# Tuning a nanobody against antibiotic biosynthesis monooxygenase

A tryptophan followed by two threonines marks a helix near the C-terminus of the target, an antibiotic biosynthesis monooxygenase from Microbacteriaceae. The starting nanobody lay against this helix and the loop after it, mainly through CDR3.

Target sequence: MIVITGGVAVSPDEVAAISAAAADFAAECRKEAGNIDYRLSWDISEPNRIVLNEAWDDVPSYDLHTTQPHVAAWTTLIAAASLEAPAFTKYTATPYTP

Starting nanobody: QVQLVESGGGLVQAGGSLRLSCAASRSILRFSTMGWYRQAPGKQRELVADISDGGSTNYADSVKGRFTIARDNAKNTAYLQMNSLKPEDTAVYYCNAKVKGFYGAELWGQGTQVTVSS

In silico complex, binder last:
């Protein structure tokens, strides 16, 4: 499975508008084939930093996600609010089951 | 929110020159491929020139040798120097930024009119 974690700092005056759009976008992502989870959160210690956590069944499912029109719409909105380049790390992962 | 603001358009005689500027309100441009597009009345919007964040340039064949794109990351600004202007260069010129690290993300300016009289 593919796990992605990361985030970006946005303009503080965009936080409310981004929160509304982020909820709808995350819900749409969770409907995509091969999505395990898709979560957008605000960092408690840095309240203008949006944090992304997502998990996908496989590389093909994740690759298809990156080409979706709702992803381009979301990324255009978030890029316009961003103070920096985003930082994401991608992992090939297996759930830990002791 | 980051906005792209074009300036430097206007009326010029054929053979003249103009310099367009595209300013961003924040330092996002240093992570972007910056481009200039133009749209004449009744025509589709077409790429004129772009410049990557690494400085690589690309030009439409119709403007090669006459137009030069440049960027100044310290000023968050991209420039289009337009020399040897022709009436067929008359269009609304739009600035564009394709932001690295954001899948499909694209920012557009509102456009600036360039009119080349014969």

All structures and outcomes here were computed, and none was measured. Each mutant was made from the best design so far, called the template, and compared with it. Mutations are always in the binder, and numbering runs sequentially along each chain rather than following an antibody scheme.

## F102Y and E106Y

In CDR3, F102 rested on target T75, I78, A79, S82 and P86, while E106 made a backbone hydrogen bond with target T76. Changing both to tyrosine made no clear difference to predicted binding, and the starting design remained the template. The mutant could not be placed reliably, so the mutations may have been neutral or may have offset each other.

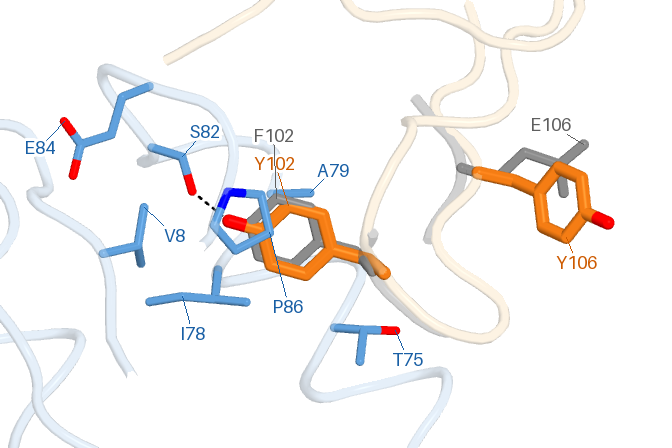
F102Y and E106Y near target T75, I78, A79 and S82, with old side chains gray, new ones orange and target residues blue. The close-ups each come from a single predicted structure, whose polar contacts are dashed; the discussion ignores those that don't recur across predictions.

## R26K, F31H and F102Y

F102Y was paired with two CDR1 mutations. R26 had hydrogen-bonded to target S11, and F31 had lain against target E84 and A85. This mutant was predicted to bind less tightly than the template. Its pose was uncertain, but the smaller, more polar histidine may have covered that target loop less well.

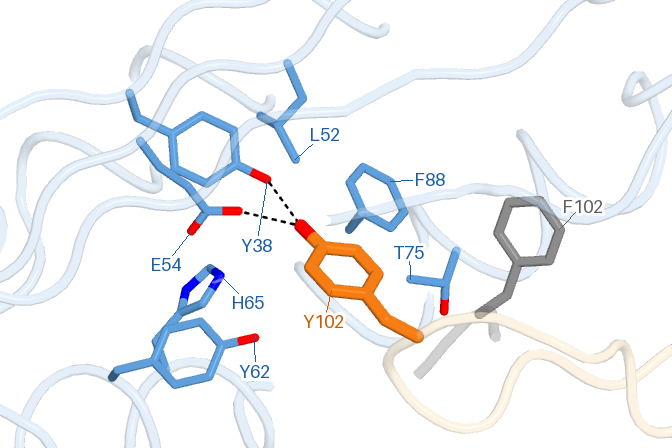
F102Y with target Y38, L52, E54, Y62 and F88.

## R26T and G101Q

These mutations replaced R26, the partner of target S11, and G101, which only grazed target P86 and F88. Following them, predicted binding was weaker. No dependable pose emerged, though threonine lacks arginine's reach and a polar glutamine may suit those nonpolar neighbors poorly.

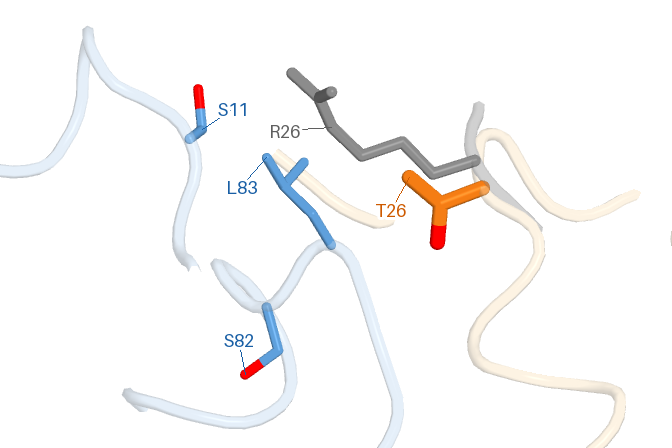
R26T with target S11, S82 and L83.

## F31Y and G101D

F31, beside target E84 and A85, gained a hydroxyl, and G101, near target P86 and F88, became acidic. Against the template, the mutant lost on predicted affinity. Its geometry was unresolved, but a carboxylate could be costly beside nonpolar side chains.

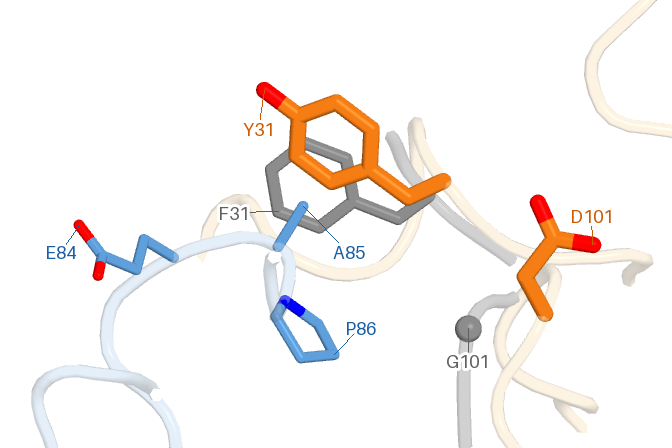
F31Y and G101D with target E84, A85 and P86.

## R26F, I28N and F31Y

Here CDR1 changed at R26, bonded to target S11, at I28, which brushed target A79 and S82, and at F31, on the target loop. Predicted binding deteriorated, and the pose was unreliable. Both mutants carrying F31Y had now fared worse, although neither tested it alone.

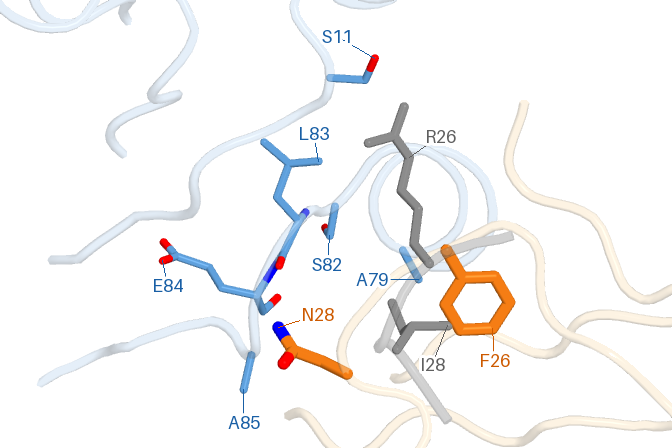
R26F and I28N laid onto the template's pose, with target S11, A79, S82 and E84.

## F31W and F102Y

Both phenylalanines grew: F31 against target E84 and A85, and F102 against the target surface from T75 to P86. The predicted consequence for complex formation was a gain, and this mutant became the template.

W31 kept the old contacts and also reached target L83, probably thanks to its broader ring. Y102 still lay on target T75, I78, A79 and P86, and now hydrogen-bonded to S82. F102Y had brought no gain with other partners, which points toward W31 or the pairing, but neither mutation was isolated.

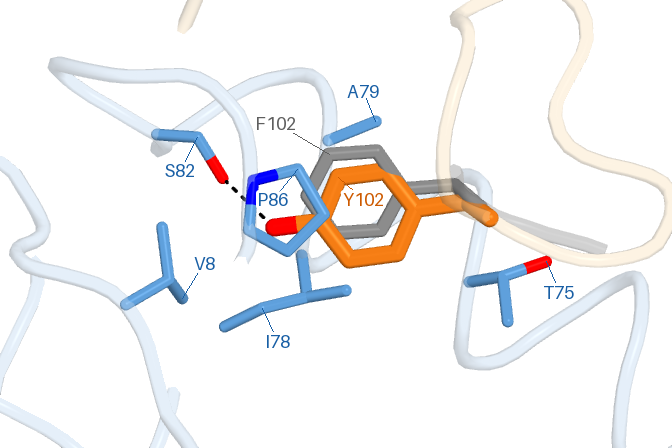
F102Y with target T75, I78, A79, S82 and P86.

## W31F, S32A and Y102L

W31 had covered target L83 to A85, S32 had no lasting contact, and Y102 had bonded to target S82. With all three made smaller, the mutant was expected to bind less tightly than the template. The model gave no firm pose, but less aromatic surface and the missing Y102 hydroxyl are plausible causes.

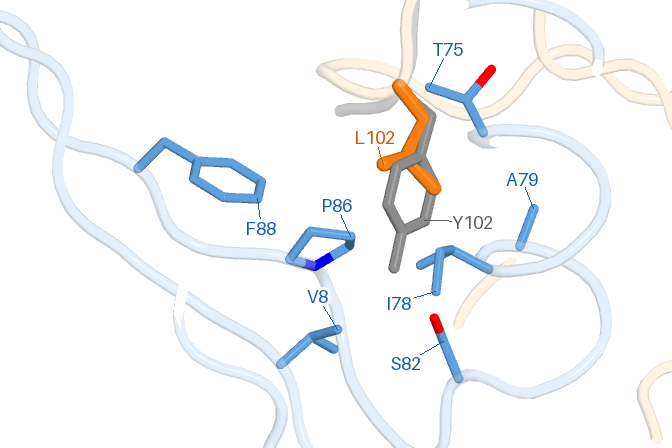
Y102L with target T75, I78, A79, S82 and P86.

## R26G, I28V and L107K

In this template, R26 hydrogen-bonded to the backbone of target A80. I28 lightly touched target A79, and L107 skimmed target T76 and A80. After the three mutations, modelled binding was much weaker. The placement was uncertain, but removing the arginine side chain and putting a charge beside the helix could both have hurt.

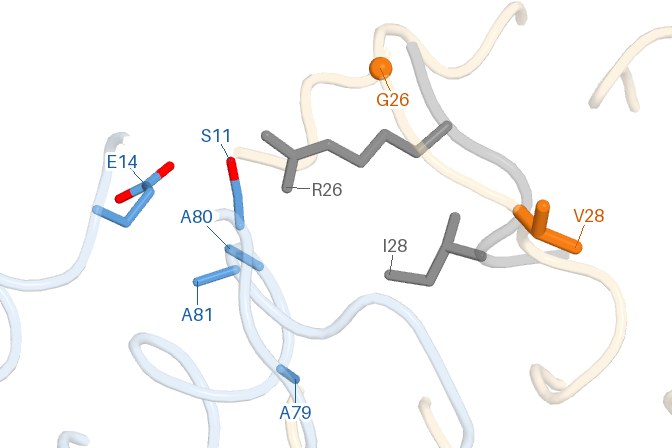
R26G and I28V laid onto the template's pose, with target S11, E14, A79 and A80.

## G104P and E106D

G104 sat loosely against target A72, T75 and T76, and E106 had its backbone bond with T76. The mutant lost to the template on predicted affinity and had no settled pose. Proline restricts the backbone and lacks an amide hydrogen, so it may have distorted CDR3 along the helix.

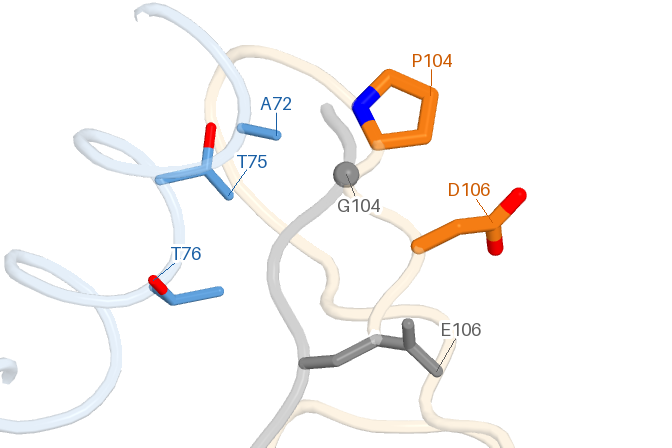
G104P and E106D with target A72, T75 and T76.

## Y103Q and A105H

Y103 hydrogen-bonded to target Y62 and K90 and leaned on T66. Both it and A105 made backbone hydrogen bonds with target T75, against which A105 also nestled. Predicted binding deteriorated sharply with these mutations. No trustworthy pose was found, but glutamine lacks the tyrosine ring, and histidine may have crowded the helix.

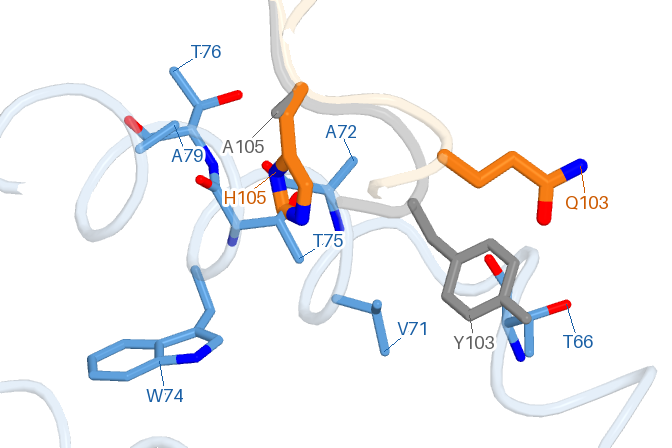
Y103Q and A105H laid onto the template's pose, with target T66, V71, W74 and T75.

## Y103R and L107Y

Y103, the partner of target Y62 and K90, became arginine, while L107, barely reaching target T76 and A80, became tyrosine. The computed consequence was a large loss in binding. The pose stayed undefined, though a flexible cation would be a poor substitute for a ring next to a target lysine.

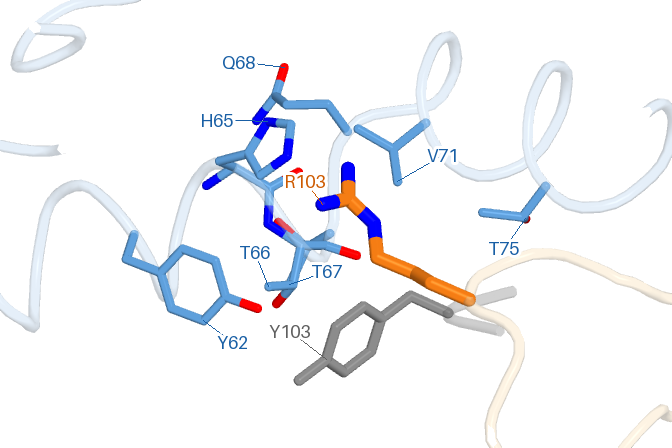
Y103R laid onto the template's pose, with target Y62, H65, T66 and T75.

## R26H, G101K and Y103L

These mutations altered R26, bonded to target A80, G101, near target P86 and F88, and Y103, bonded to target Y62 and K90. The mutant was predicted to bind far less tightly than the template and could not be positioned with confidence. Leucine cannot make tyrosine's side-chain hydrogen bonds, and lysine was another polar residue at 101 to accompany a loss.

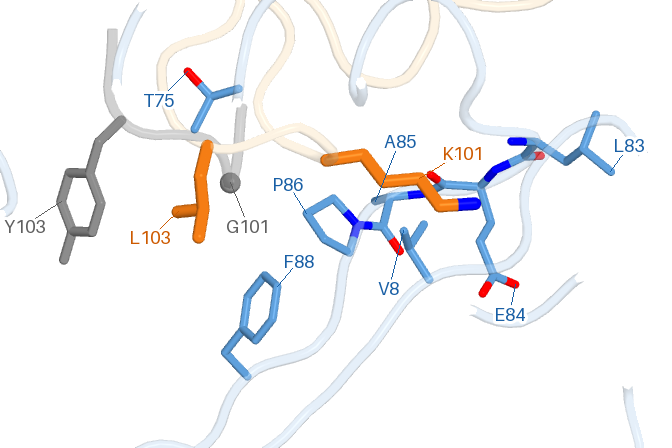
Y103L and G101K laid onto the template's pose, with target V8, T75, P86 and F88.

## Y102V, Y103L and A105T

Y102, Y103 and A105 all met target T75, and the tyrosines also bonded to target S82, Y62 and K90. Following their replacement, predicted binding was much weaker. The arrangement was unclear, but stripping both rings from CDR3 probably removed much of its contact surface.

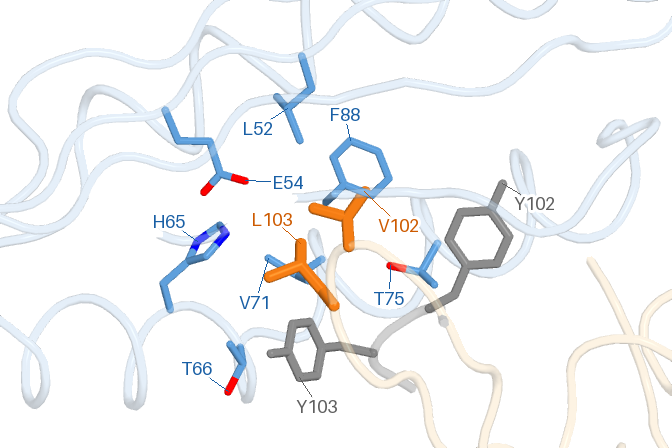
Y103L and Y102V with target L52, H65, T66, T75 and F88.

## L29F, W31F and Y102L

L29 had no stable contact, whereas W31 covered target L83 to A85 and Y102 lay on target T75, I78, A79 and P86. Against the template, this mutant lost heavily on predicted affinity. W31F and Y102L had again fared poorly together. With no usable pose, the contacts cannot explain why the drop was larger alongside L29F.

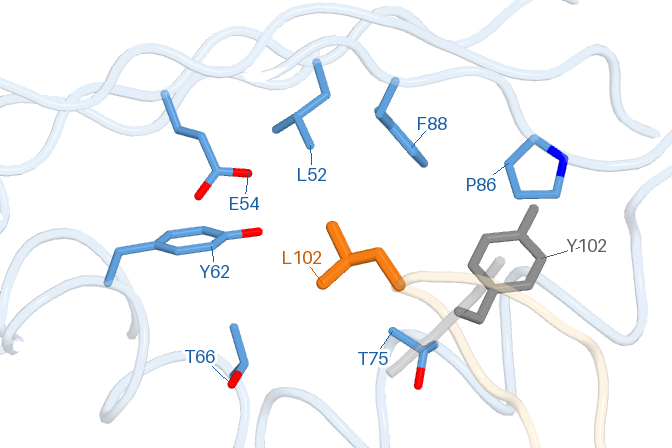
Y102L laid onto the template's pose, with target L52, Y62, T75, P86 and F88.

## G101M, Y102W and G104Y

Three CDR3 residues grew. G101 had grazed target P86 and F88, Y102 had rested on the helix and bonded to target S82, and G104 had brushed target A72, T75 and T76. Predicted binding improved greatly, and this mutant became the template.

The pose shifted. W102 entered a hydrophobic pocket formed by target V8, L40, I50, L52 and F88 from the strands and W74 and I78 from the helix. M101 settled against target V8, I78, A79 and P86, taking over part of the surface Y102 had covered. Y104 only skimmed target A72 and T75.

Elsewhere, the binder's Q1 lost its backbone bond with target E14, and its V2 left target A80 for T76, while R26 and I28 closed onto A80. Burying nonpolar surface at 101 and 102 probably outweighed the lost bonds, though no single mutation can take the credit.

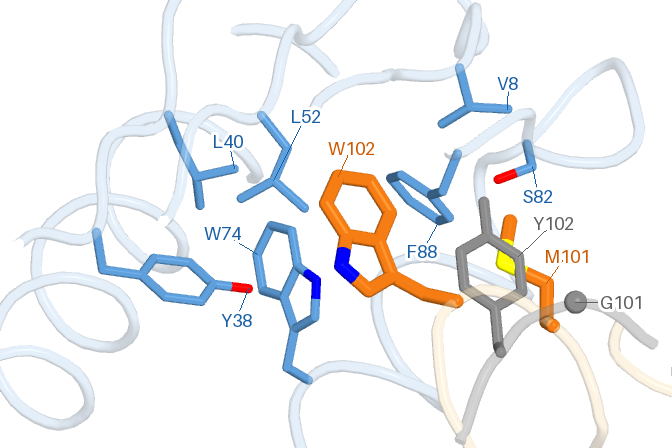
Y102W and G101M with target V8, L40, L52, W74 and F88.

## W31R, Y103F and L107K

In the shifted pose, W31 lay on target A79, E84 and A85 and bonded to the A79 backbone. Y103 sat among target F25, H65, T66, V71 and W74, hydrogen-bonding to Y38 and H65, and L107 rested on target T76. The predicted consequence of replacing all three was a large loss in binding. No pose was reliable, but the missing Y103 hydroxyl and the charges at two packing positions could each have contributed.

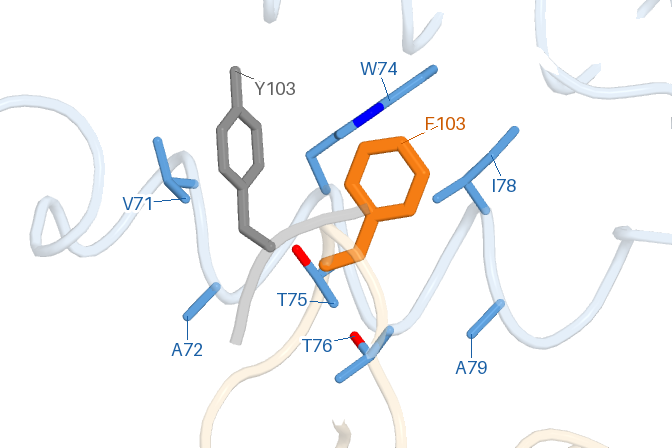
Y103F laid onto the template's pose, with target V71, W74, T75 and I78.

## R30I and W102Y

R30 only brushed target S82, L83 and E84, while W102 filled the hydrophobic pocket. This mutant was predicted to bind far less tightly than the template.

I30 made no steady contact. Y102 kept target L52 and F88, reached I4 and hydrogen-bonded to E54 and Y62, but left the rest of the pocket. M101 lost target V8 and I78, and Y103 lost target F25 while gaining packing on T75. The new hydrogen bonds apparently could not repay the lost packing, although R30I may share the blame.

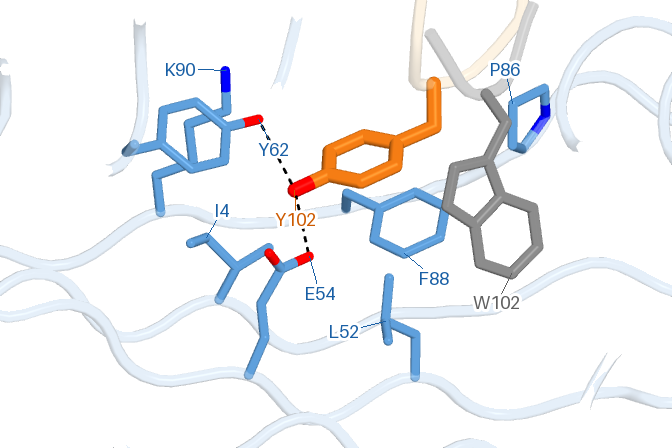
W102Y with target I4, L52, E54, Y62 and F88.

## R30S, M101G and Y103P

R30 had been marginal, M101 had covered target V8, I78, A79 and P86, and Y103 had bonded to target Y38, H65 and T75. Following these mutations, modelled binding was much weaker. The pose was indeterminate, but glycine removes the methionine's packing, and proline lacks both the tyrosine ring and a backbone hydrogen-bond donor.

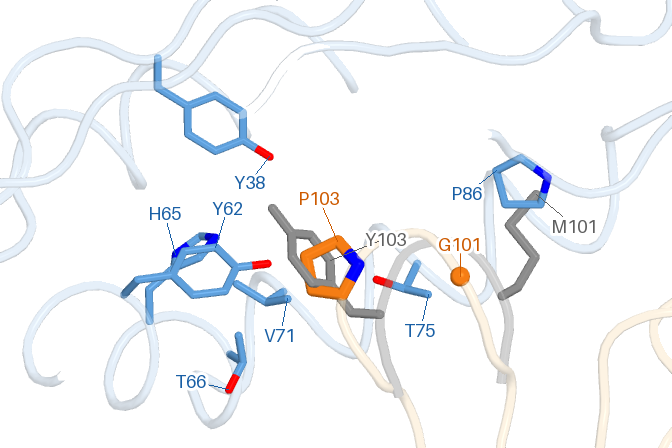
Y103P and M101G with target Y38, H65, T66, V71 and P86.

## The resulting design

The best design overall was the G101M, Y102W and G104Y mutant, which differed from the start by F31W, G101M, F102W and G104Y. It was predicted to bind far better than the starting nanobody, with moderate confidence in the modelled interface.

Its sequence: QVQLVESGGGLVQAGGSLRLSCAASRSILRWSTMGWYRQAPGKQRELVADISDGGSTNYADSVKGRFTIARDNAKNTAYLQMNSLKPEDTAVYYCNAKVKMWYYAELWGQGTQVTVSS

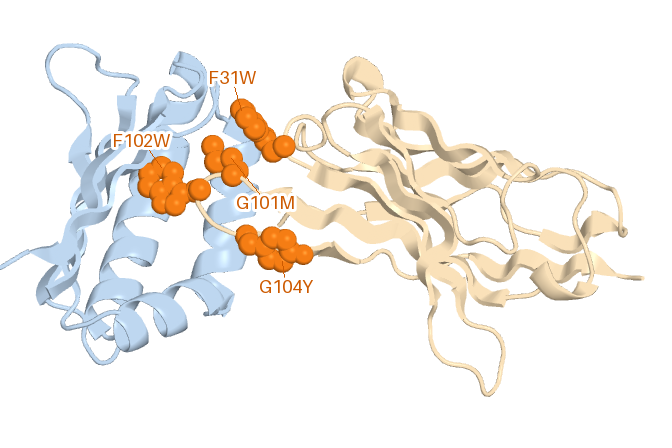
The whole final complex, with the target pale blue, the binder pale orange and side chains that differ from the start as orange spheres.

## What this target wants from a binder

The predictions favor an interface carried by binder positions 101 to 103. They favor a flexible, nonpolar methionine at 101, over target V8, I78, A79 and P86, and tryptophan at 102, in the pocket between target W74 and the strands. At 103 they favor tyrosine, with its ring among target F25, V71 and W74 and hydrogen bonds to Y38 and H65. Every mutant that replaced Y103 suffered a large predicted loss, though always with other mutations present.

Around this core, the predictions favor tryptophan at 31 against target A79, E84 and A85, and arginine at 26, which finally formed a salt bridge with target E14. A small residue at 105 and nonpolar ones at 28 and 107 appear to suit the target helix. Y104 made little contact, so its value is uncertain.

The predictions weigh against polar or charged residues at 101, aliphatic ones at 102, lysine at 107, proline at 103 or 104, and shrinking either tryptophan. Because mutations always came in groups, these preferences remain inferences.